The target is a conjugal transfer nickase/helicase domain-containing protein from Erwiniaceae.

Target sequence: MLPESAPAGEESISEVSRQESGKPEITDGEGFLQWLRQSVTDGTLSVNERDSVLHILARFIFVASPDIFYKYLSSAGDDIQDKHQLQKSFEALSVHHSRNGKGLYHYHKYDEPDKSGRFIKVSGYMIETNLIFRKGSCPPDSIWLSPRS

Starting minibinder: SNIREIYIMLRDKLQSLLDQIKTLKELIAGAEGSNRKTLKDALIAVLIPAEYAMMEIKEEGFENDEDIKELFRRFKRLTQ

Backbone model:
Amino acid sequence: MLPESAPAGEESISEVSRQESGKPEITDGEGFLQWLRQSVTDGTLSVNERDSVLHILARFIFVASPDIFYKYLSSAGDDIQDKHQLQKSFEALSVHHSRNGKGLYHYHKYDEPDKSGRFIKVSGYMIETNLIFRKGSCPPDSIWLSPRS
Amino acid sequence: SNIREIYIMLRDKLQSLLDQIKTLKELIAGAEGSNRKTLKDALIAVLIPAEYAMMEIKEEGFENDEDIKELFRRFKRLTQ
């Protein structure tokens, strides 16, 4: 279970329009979320691997930041010119869980699955898995992450 | 002493990363084709730890130090 920051009972469902082919008109944050969903579906982004930027934690998917935004900008052919603006546009969707006004969660990501030895510090957003995965298709929890005390 | 050592380590790490970002941006400006793509990927690989260093600096409470504020301004200039 997620320790100190268990994200129970948050409103995480997005009602923003999703871009479709034809005449799309969506914000940068909406485009990013669409890209995230597509990338998981087609396997372009791995989940729950040691080097993944996406990790399942209970009913949430941890989305490493700033890592994920740079991956999006690179894939879209954009320069890094305004990662900050992209990140703020994503936050404006309000699909991420927050606690005490803070949206970023902090974890240790370990080199070994028994969570002993070497780790790095990672930060990221928590969004509901139902925004990414169809019912019944969500992978089990990541074996690599432990909450930072 | 331990807090001073943490400060020096974080400040020096960020300074080094900013120097690398500057160098990579200069190389990208002169590059074309697949070499340009490779350099942009390298730049991202430095930008990420720079942002983590800045997060850790804030977590430790060093963000009001004048040398730190200048490094943060430099990051902003390099990424705008």

All structures and outcomes were computed rather than measured, with changes in binding reflecting how a structure predictor rated each variant's interface.

The first mutant put glutamate in place of binder Leu10, which had no stable target contact on helix 1, and aspartate in place of Glu56, which formed a salt bridge from helix 2 to target Lys121. It scored above the starting design and became the parent, the base for further substitutions. Asp56 kept the bridge, and binder Ile44 gained packing against target Ile80. The shorter acid may have seated the helix better, but neither substitution was tested alone.

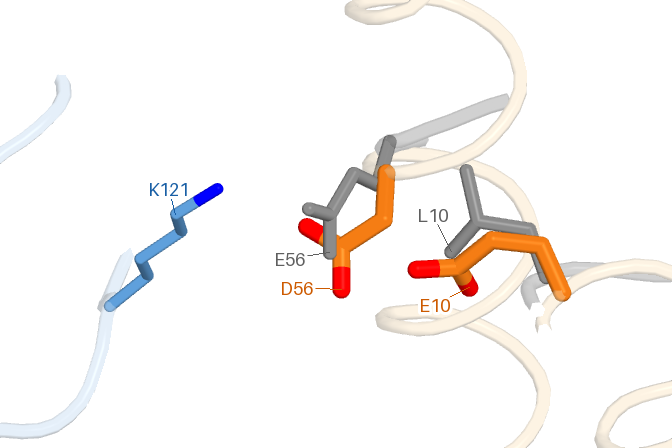
Aspartate in place of Glu56 and glutamate in place of Leu10, with old side chains gray, new ones orange and target Lys121 blue. Throughout, dashed lines are the polar contacts of just the one model drawn; the text follows the consensus of the predictions, so the two can differ.

Leucine in place of binder Asp56, the partner of target Lys121, came with tyrosine in place of Phe75, which grazed target Tyr70 from helix 3. The modelled interface deteriorated sharply. Leu56 hardly reached Lys121, and although Tyr75 met target His84, binder Leu47 and Glu51 lost some packing. Losing the salt bridge probably contributed.

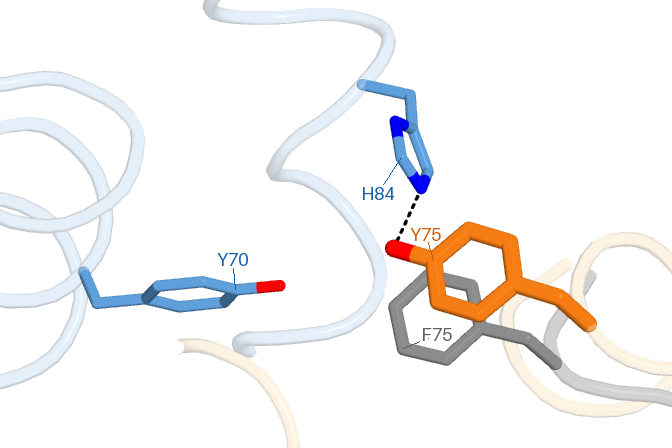
Tyrosine in place of Phe75, with target Tyr70 and His84.

Next came arginine in place of binder Lys40 on helix 2. The lysine had paired with target Asp79 in the starting model but had no lasting contact in the parent. This mutant outperformed the parent in silico and succeeded it. Arg40 lay against target Gly77 and hydrogen-bonded to the backbone of Leu73 and Asp78, suggesting that its broad guanidinium group can span carbonyls that lysine's single amine cannot.

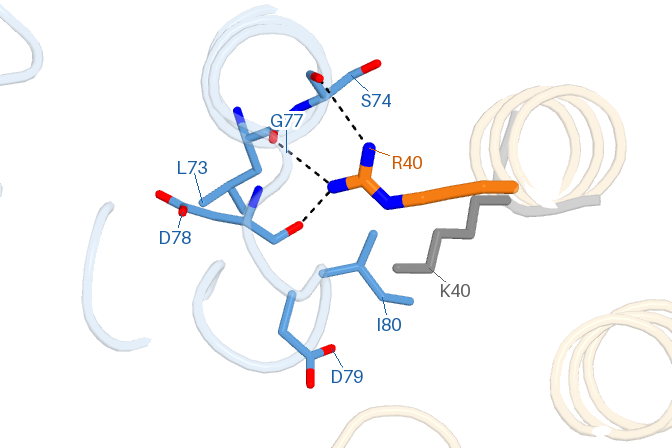
Arginine in place of Lys40, with target Leu73, Gly77, Asp78 and Asp79.

Lysine was tried in place of binder Pro49, a helix 2 residue without a target partner. The mutant scored far below the parent. Lys49 found no partner either, so contacts do not explain the drop; the proline may shape the binding helix.

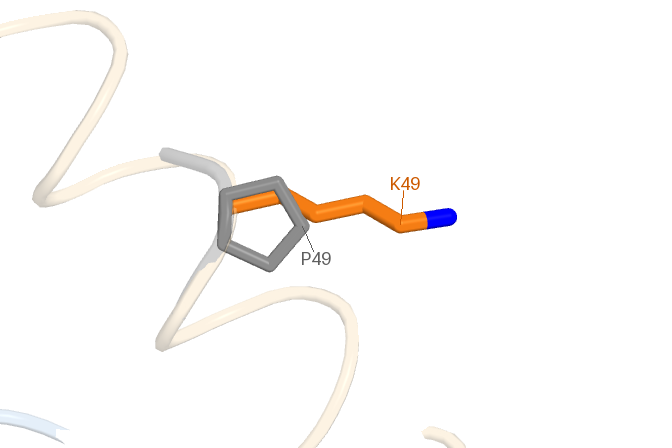
Lysine in place of Pro49, with no target residue close enough to draw.

Arginine in place of binder Tyr52 accompanied serine in place of Asp56, the acid paired with target Lys121. From helix 2, Tyr52 had packed against target Pro66, Val122 and Ser123 and hydrogen-bonded to Asp67 and the backbone of Ser65 and Ser123. In silico, the pair underperformed badly. Arg52 made only a salt bridge to target Asp67, and Ser56 held nothing. One new charge pair apparently could not replace so much packing and bonding.

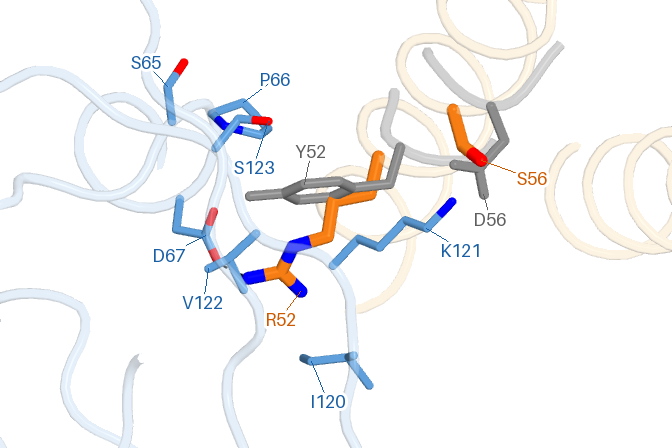
Arginine in place of Tyr52 and serine in place of Asp56, with target Ser65 to Asp67 and Ile120 to Ser123.

Isoleucine went in place of binder Asp65, a loop residue with no persistent target contact. A large deterioration of the modelled interface followed. Ile65 also stayed clear of the target, leaving the cause uncertain, though aspartate often suits turns better than a branched hydrophobic residue does.

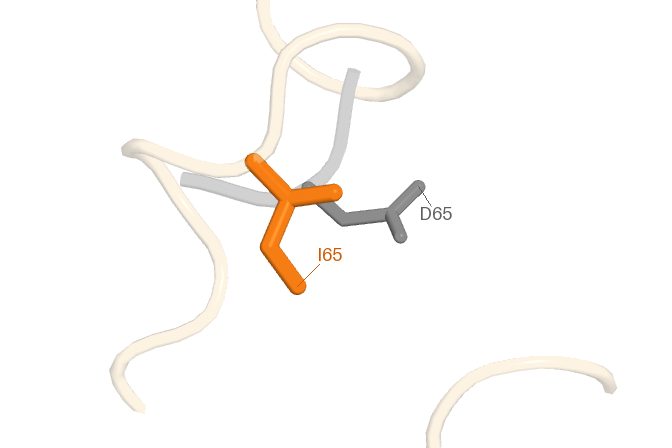
Isoleucine in place of Asp65, with no target residue nearby.

Another mutant had glutamine in place of binder Arg40, which held the target backbone at Leu73 and Asp78, and leucine in place of Ile48, which rested on target Asp67 and Tyr70 from helix 2. It fell far below the parent. Gln40 made no stable contact, while Leu48 kept both neighbours and added target Pro66. Binder Tyr52 lost its backbone hydrogen bonds, and new contacts with target Ser74 apparently did not offset the losses.

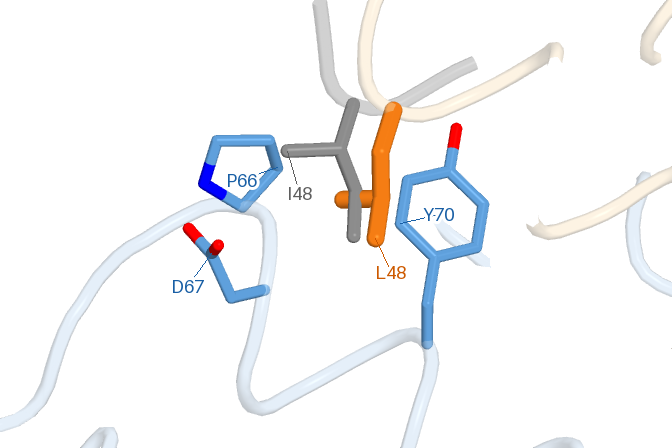
Leucine in place of Ile48, with target Pro66, Asp67 and Tyr70.

With lysine in place of binder Asn64, a loop residue lacking target contacts, the design scored about level with the parent, which was retained. Lys64 likewise engaged nothing. Binder Tyr52 stopped packing against target Ser123, seemingly at little cost.

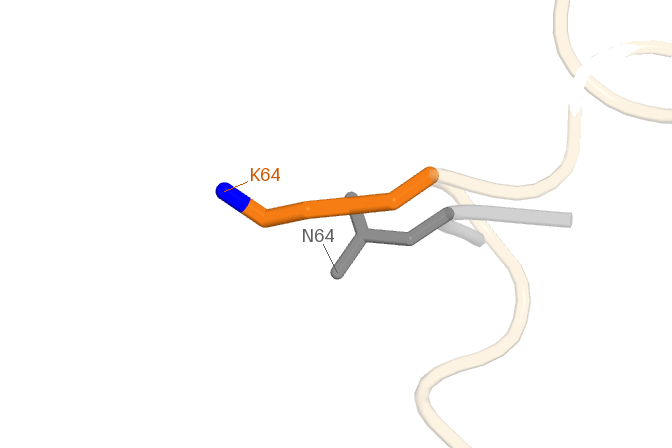
Lysine in place of Asn64, with no target residue in range.

Arginine in place of binder Ile6 on helix 1 was combined with tyrosine in place of binder Glu70 on helix 3; neither old residue consistently touched the target. The modelled interface rated much the same, and the parent stayed. Both new side chains remained off the interface, which probably explains the tolerance.

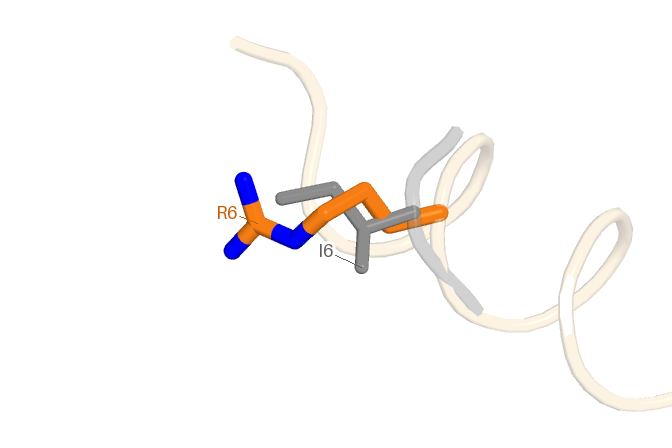
Arginine in place of Ile6, with no target residue nearby.

Lysine in place of binder Arg40, which bonded to the target backbone, was paired with methionine in place of Leu47, a helix 2 residue lying against target Tyr70 and Ile80. The mutant greatly underperformed the parent in silico. Met47 preserved both contacts, but Lys40 held none. The lost arginine bonds are a likely cause, though methionine may also have fitted less well.

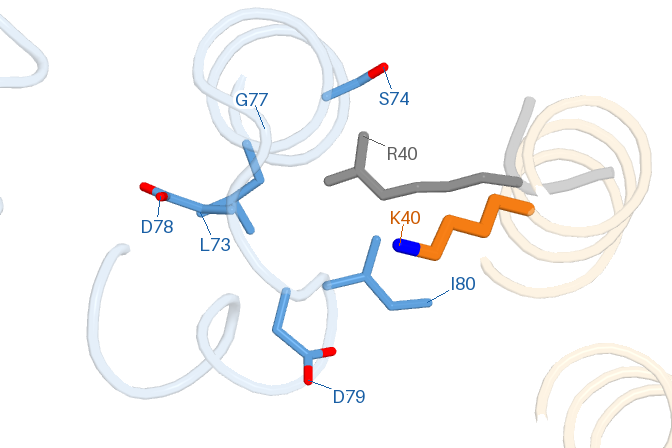
Lysine in place of Arg40, with target Leu73, Gly77, Asp78 and Asp79.

On helix 2, aspartate went in place of binder Met55, which brushed target Ser65, Pro66 and Ser123, and glutamine in place of Asp56, which bridged to target Lys121. The result scored far below the parent. Asp55 lost touch with the target, and Gln56 offered Lys121 only a hydrogen bond. Either the missing charge pair or the loss of methionine's nonpolar surface could be responsible.

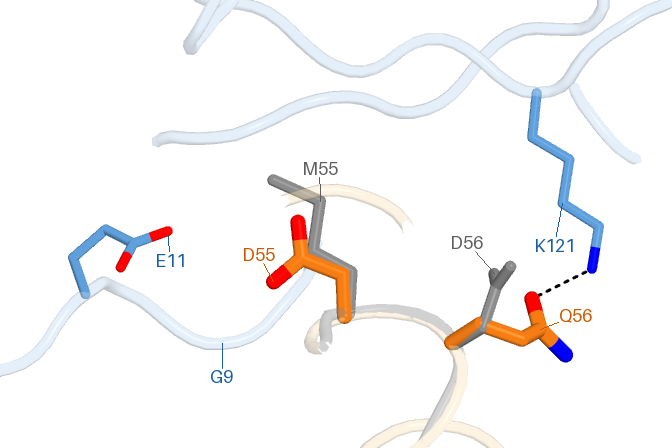
Aspartate in place of Met55 and glutamine in place of Asp56, with target Gly9, Glu11 and Lys121 and the old binder overlaid on the new pose.

Glutamine was placed on helix 2 in place of binder Glu59, which formed salt bridges with target Lys121 and Arg148. The modelled interface deteriorated. Gln59 retained just a hydrogen bond to Arg148. Since the two side chains are similar in size, the negative charge is probably what mattered.

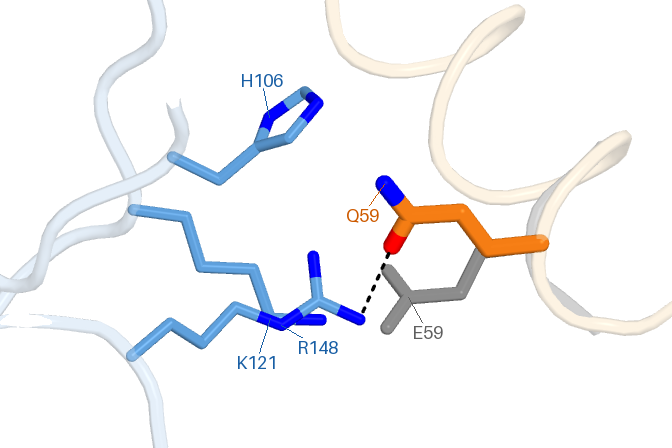
Glutamine in place of Glu59, with target His106, Lys121 and Arg148.

Tyrosine was then tried in place of binder Glu51. This helix 2 glutamate packed against target Pro66 and Tyr70, hydrogen-bonded to Tyr70 and formed a salt bridge with Lys83. The mutant scored far below the parent, and the model could not place it reliably. A bulky, neutral ring presumably could not reproduce the acid's fit and charge pairing.

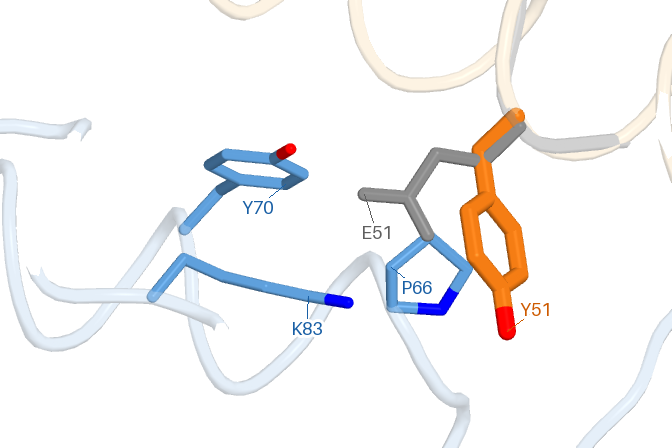
Tyrosine in place of Glu51, overlaid on the parent's pose, with target Pro66, Tyr70 and Lys83.

Glutamate in place of binder Asp12, which had no target partner on helix 1, came with lysine in place of Arg40, which bonded to target Leu73 and Asp78. This combination underperformed in silico. Glu12 gained no contact and Lys40 only skimmed target Asp79, again suggesting that positive charge alone is insufficient there.

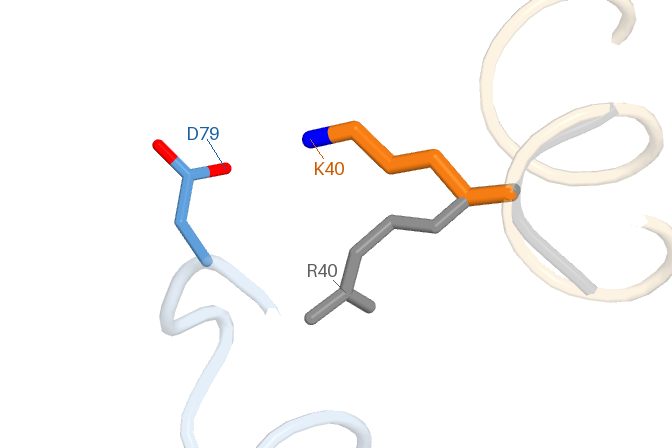
Lysine in place of Arg40, with target Asp79 and the old binder superimposed on the new pose.

Helix 2 next received valine in place of binder Leu43, which leaned on target Ile80, and asparagine in place of Met55, which lightly touched target Ser65, Pro66 and Ser123. The modelled interface deteriorated steeply. Val43 still reached Ile80 and contacts with target Ser74 appeared elsewhere, but Asn55 disengaged. Methionine may matter more than its light contacts imply, although it was never replaced alone.

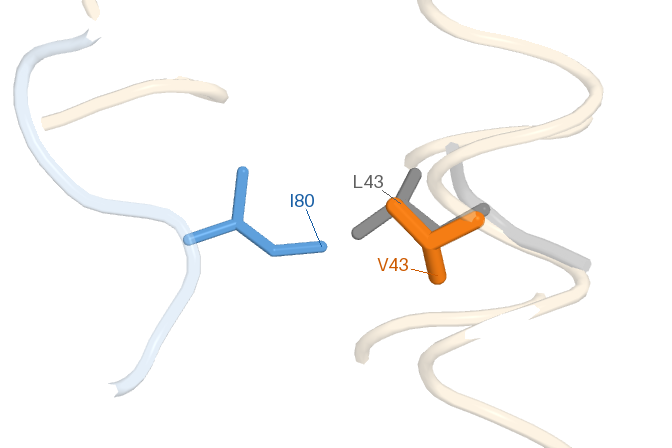
Valine in place of Leu43, with target Ile80.

Lysine in place of the backbone-bonding binder Arg40 was also tested with tyrosine in place of Ile48, which sat against target Asp67 and Tyr70. The mutant scored far below the parent. With no trustworthy binding arrangement predicted, its contacts are unknown; the larger ring may have crowded the site, compounding the loss of arginine.

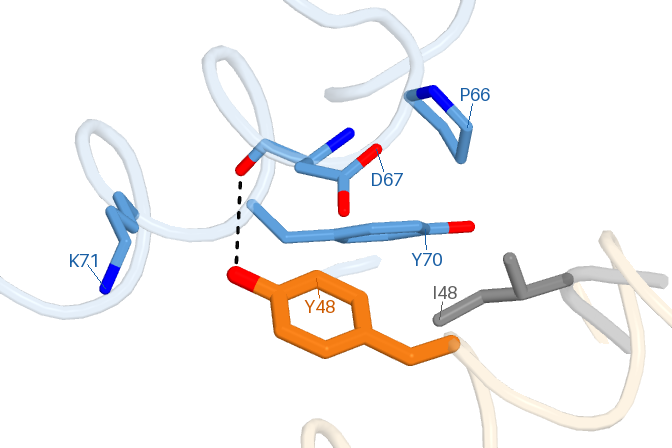
Tyrosine in place of Ile48, with target Pro66, Asp67, Tyr70 and Lys71.

Isoleucine in place of binder Leu47, which covered target Tyr70 and Ile80, was joined by lysine in place of Phe75, which just reached that tyrosine. In silico, the mutant underperformed by a wide margin. Ile47 kept Tyr70 but lost Ile80, while Lys75 still grazed Tyr70. Altered branching may have spoiled the packing, or the new charge may have been unwelcome beside it.

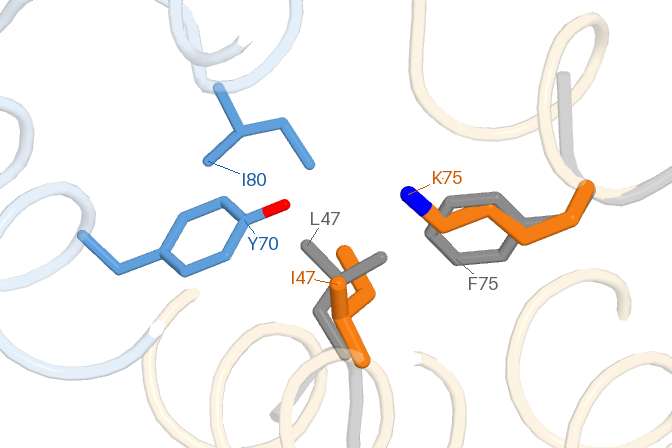
Isoleucine in place of Leu47 and lysine in place of Phe75, with target Tyr70 and Ile80.

The best design carried glutamate in place of Leu10, arginine in place of Lys40 and aspartate in place of Glu56. It scored far above the starting design, with a confidently predicted interface.

Final sequence: SNIREIYIMERDKLQSLLDQIKTLKELIAGAEGSNRKTLRDALIAVLIPAEYAMMDIKEEGFENDEDIKELFRRFKRLTQ

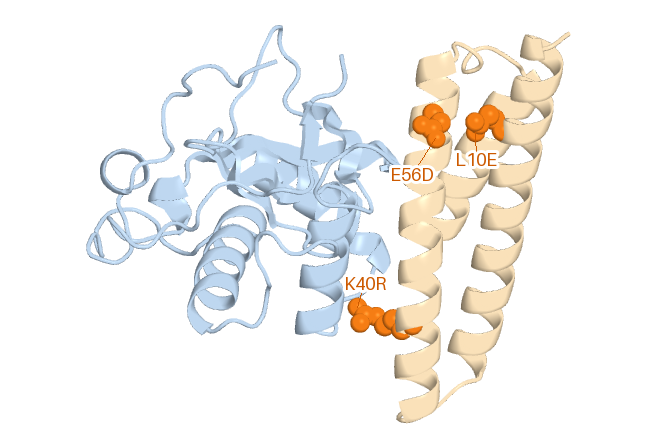
The whole final complex, with the target pale blue, the binder pale orange and the substituted side chains as orange spheres.

The predictions favor a binder whose helix 2 carries the interface. At one end, they favor arginine at position 40 to bond with the target backbone at Leu73 and Asp78. Along the helix, aliphatic Leu43, Ile44, Leu47 and Ile48 cover the patch formed by target Tyr70 and Ile80. Binder Glu51 pairs with target Lys83 and bonds to Tyr70, while binder Tyr52 supplies both ring packing and hydrogen bonds around target Pro66 and Ser123. At the other end, acids at binder positions 56 and 59 complement target Lys121 and Arg148.

Single substitutions argue against lysine at binder position 40, tyrosine at 51 and glutamine at 59. Paired ones caution less directly against removing the acid at 56, replacing Tyr52, making Met55 polar or reshaping the aliphatic residues. Binder positions 6, 64 and 70 tolerated the changes tried, but the predictions favor keeping Pro49 and Asp65, even though neither made a stable target contact.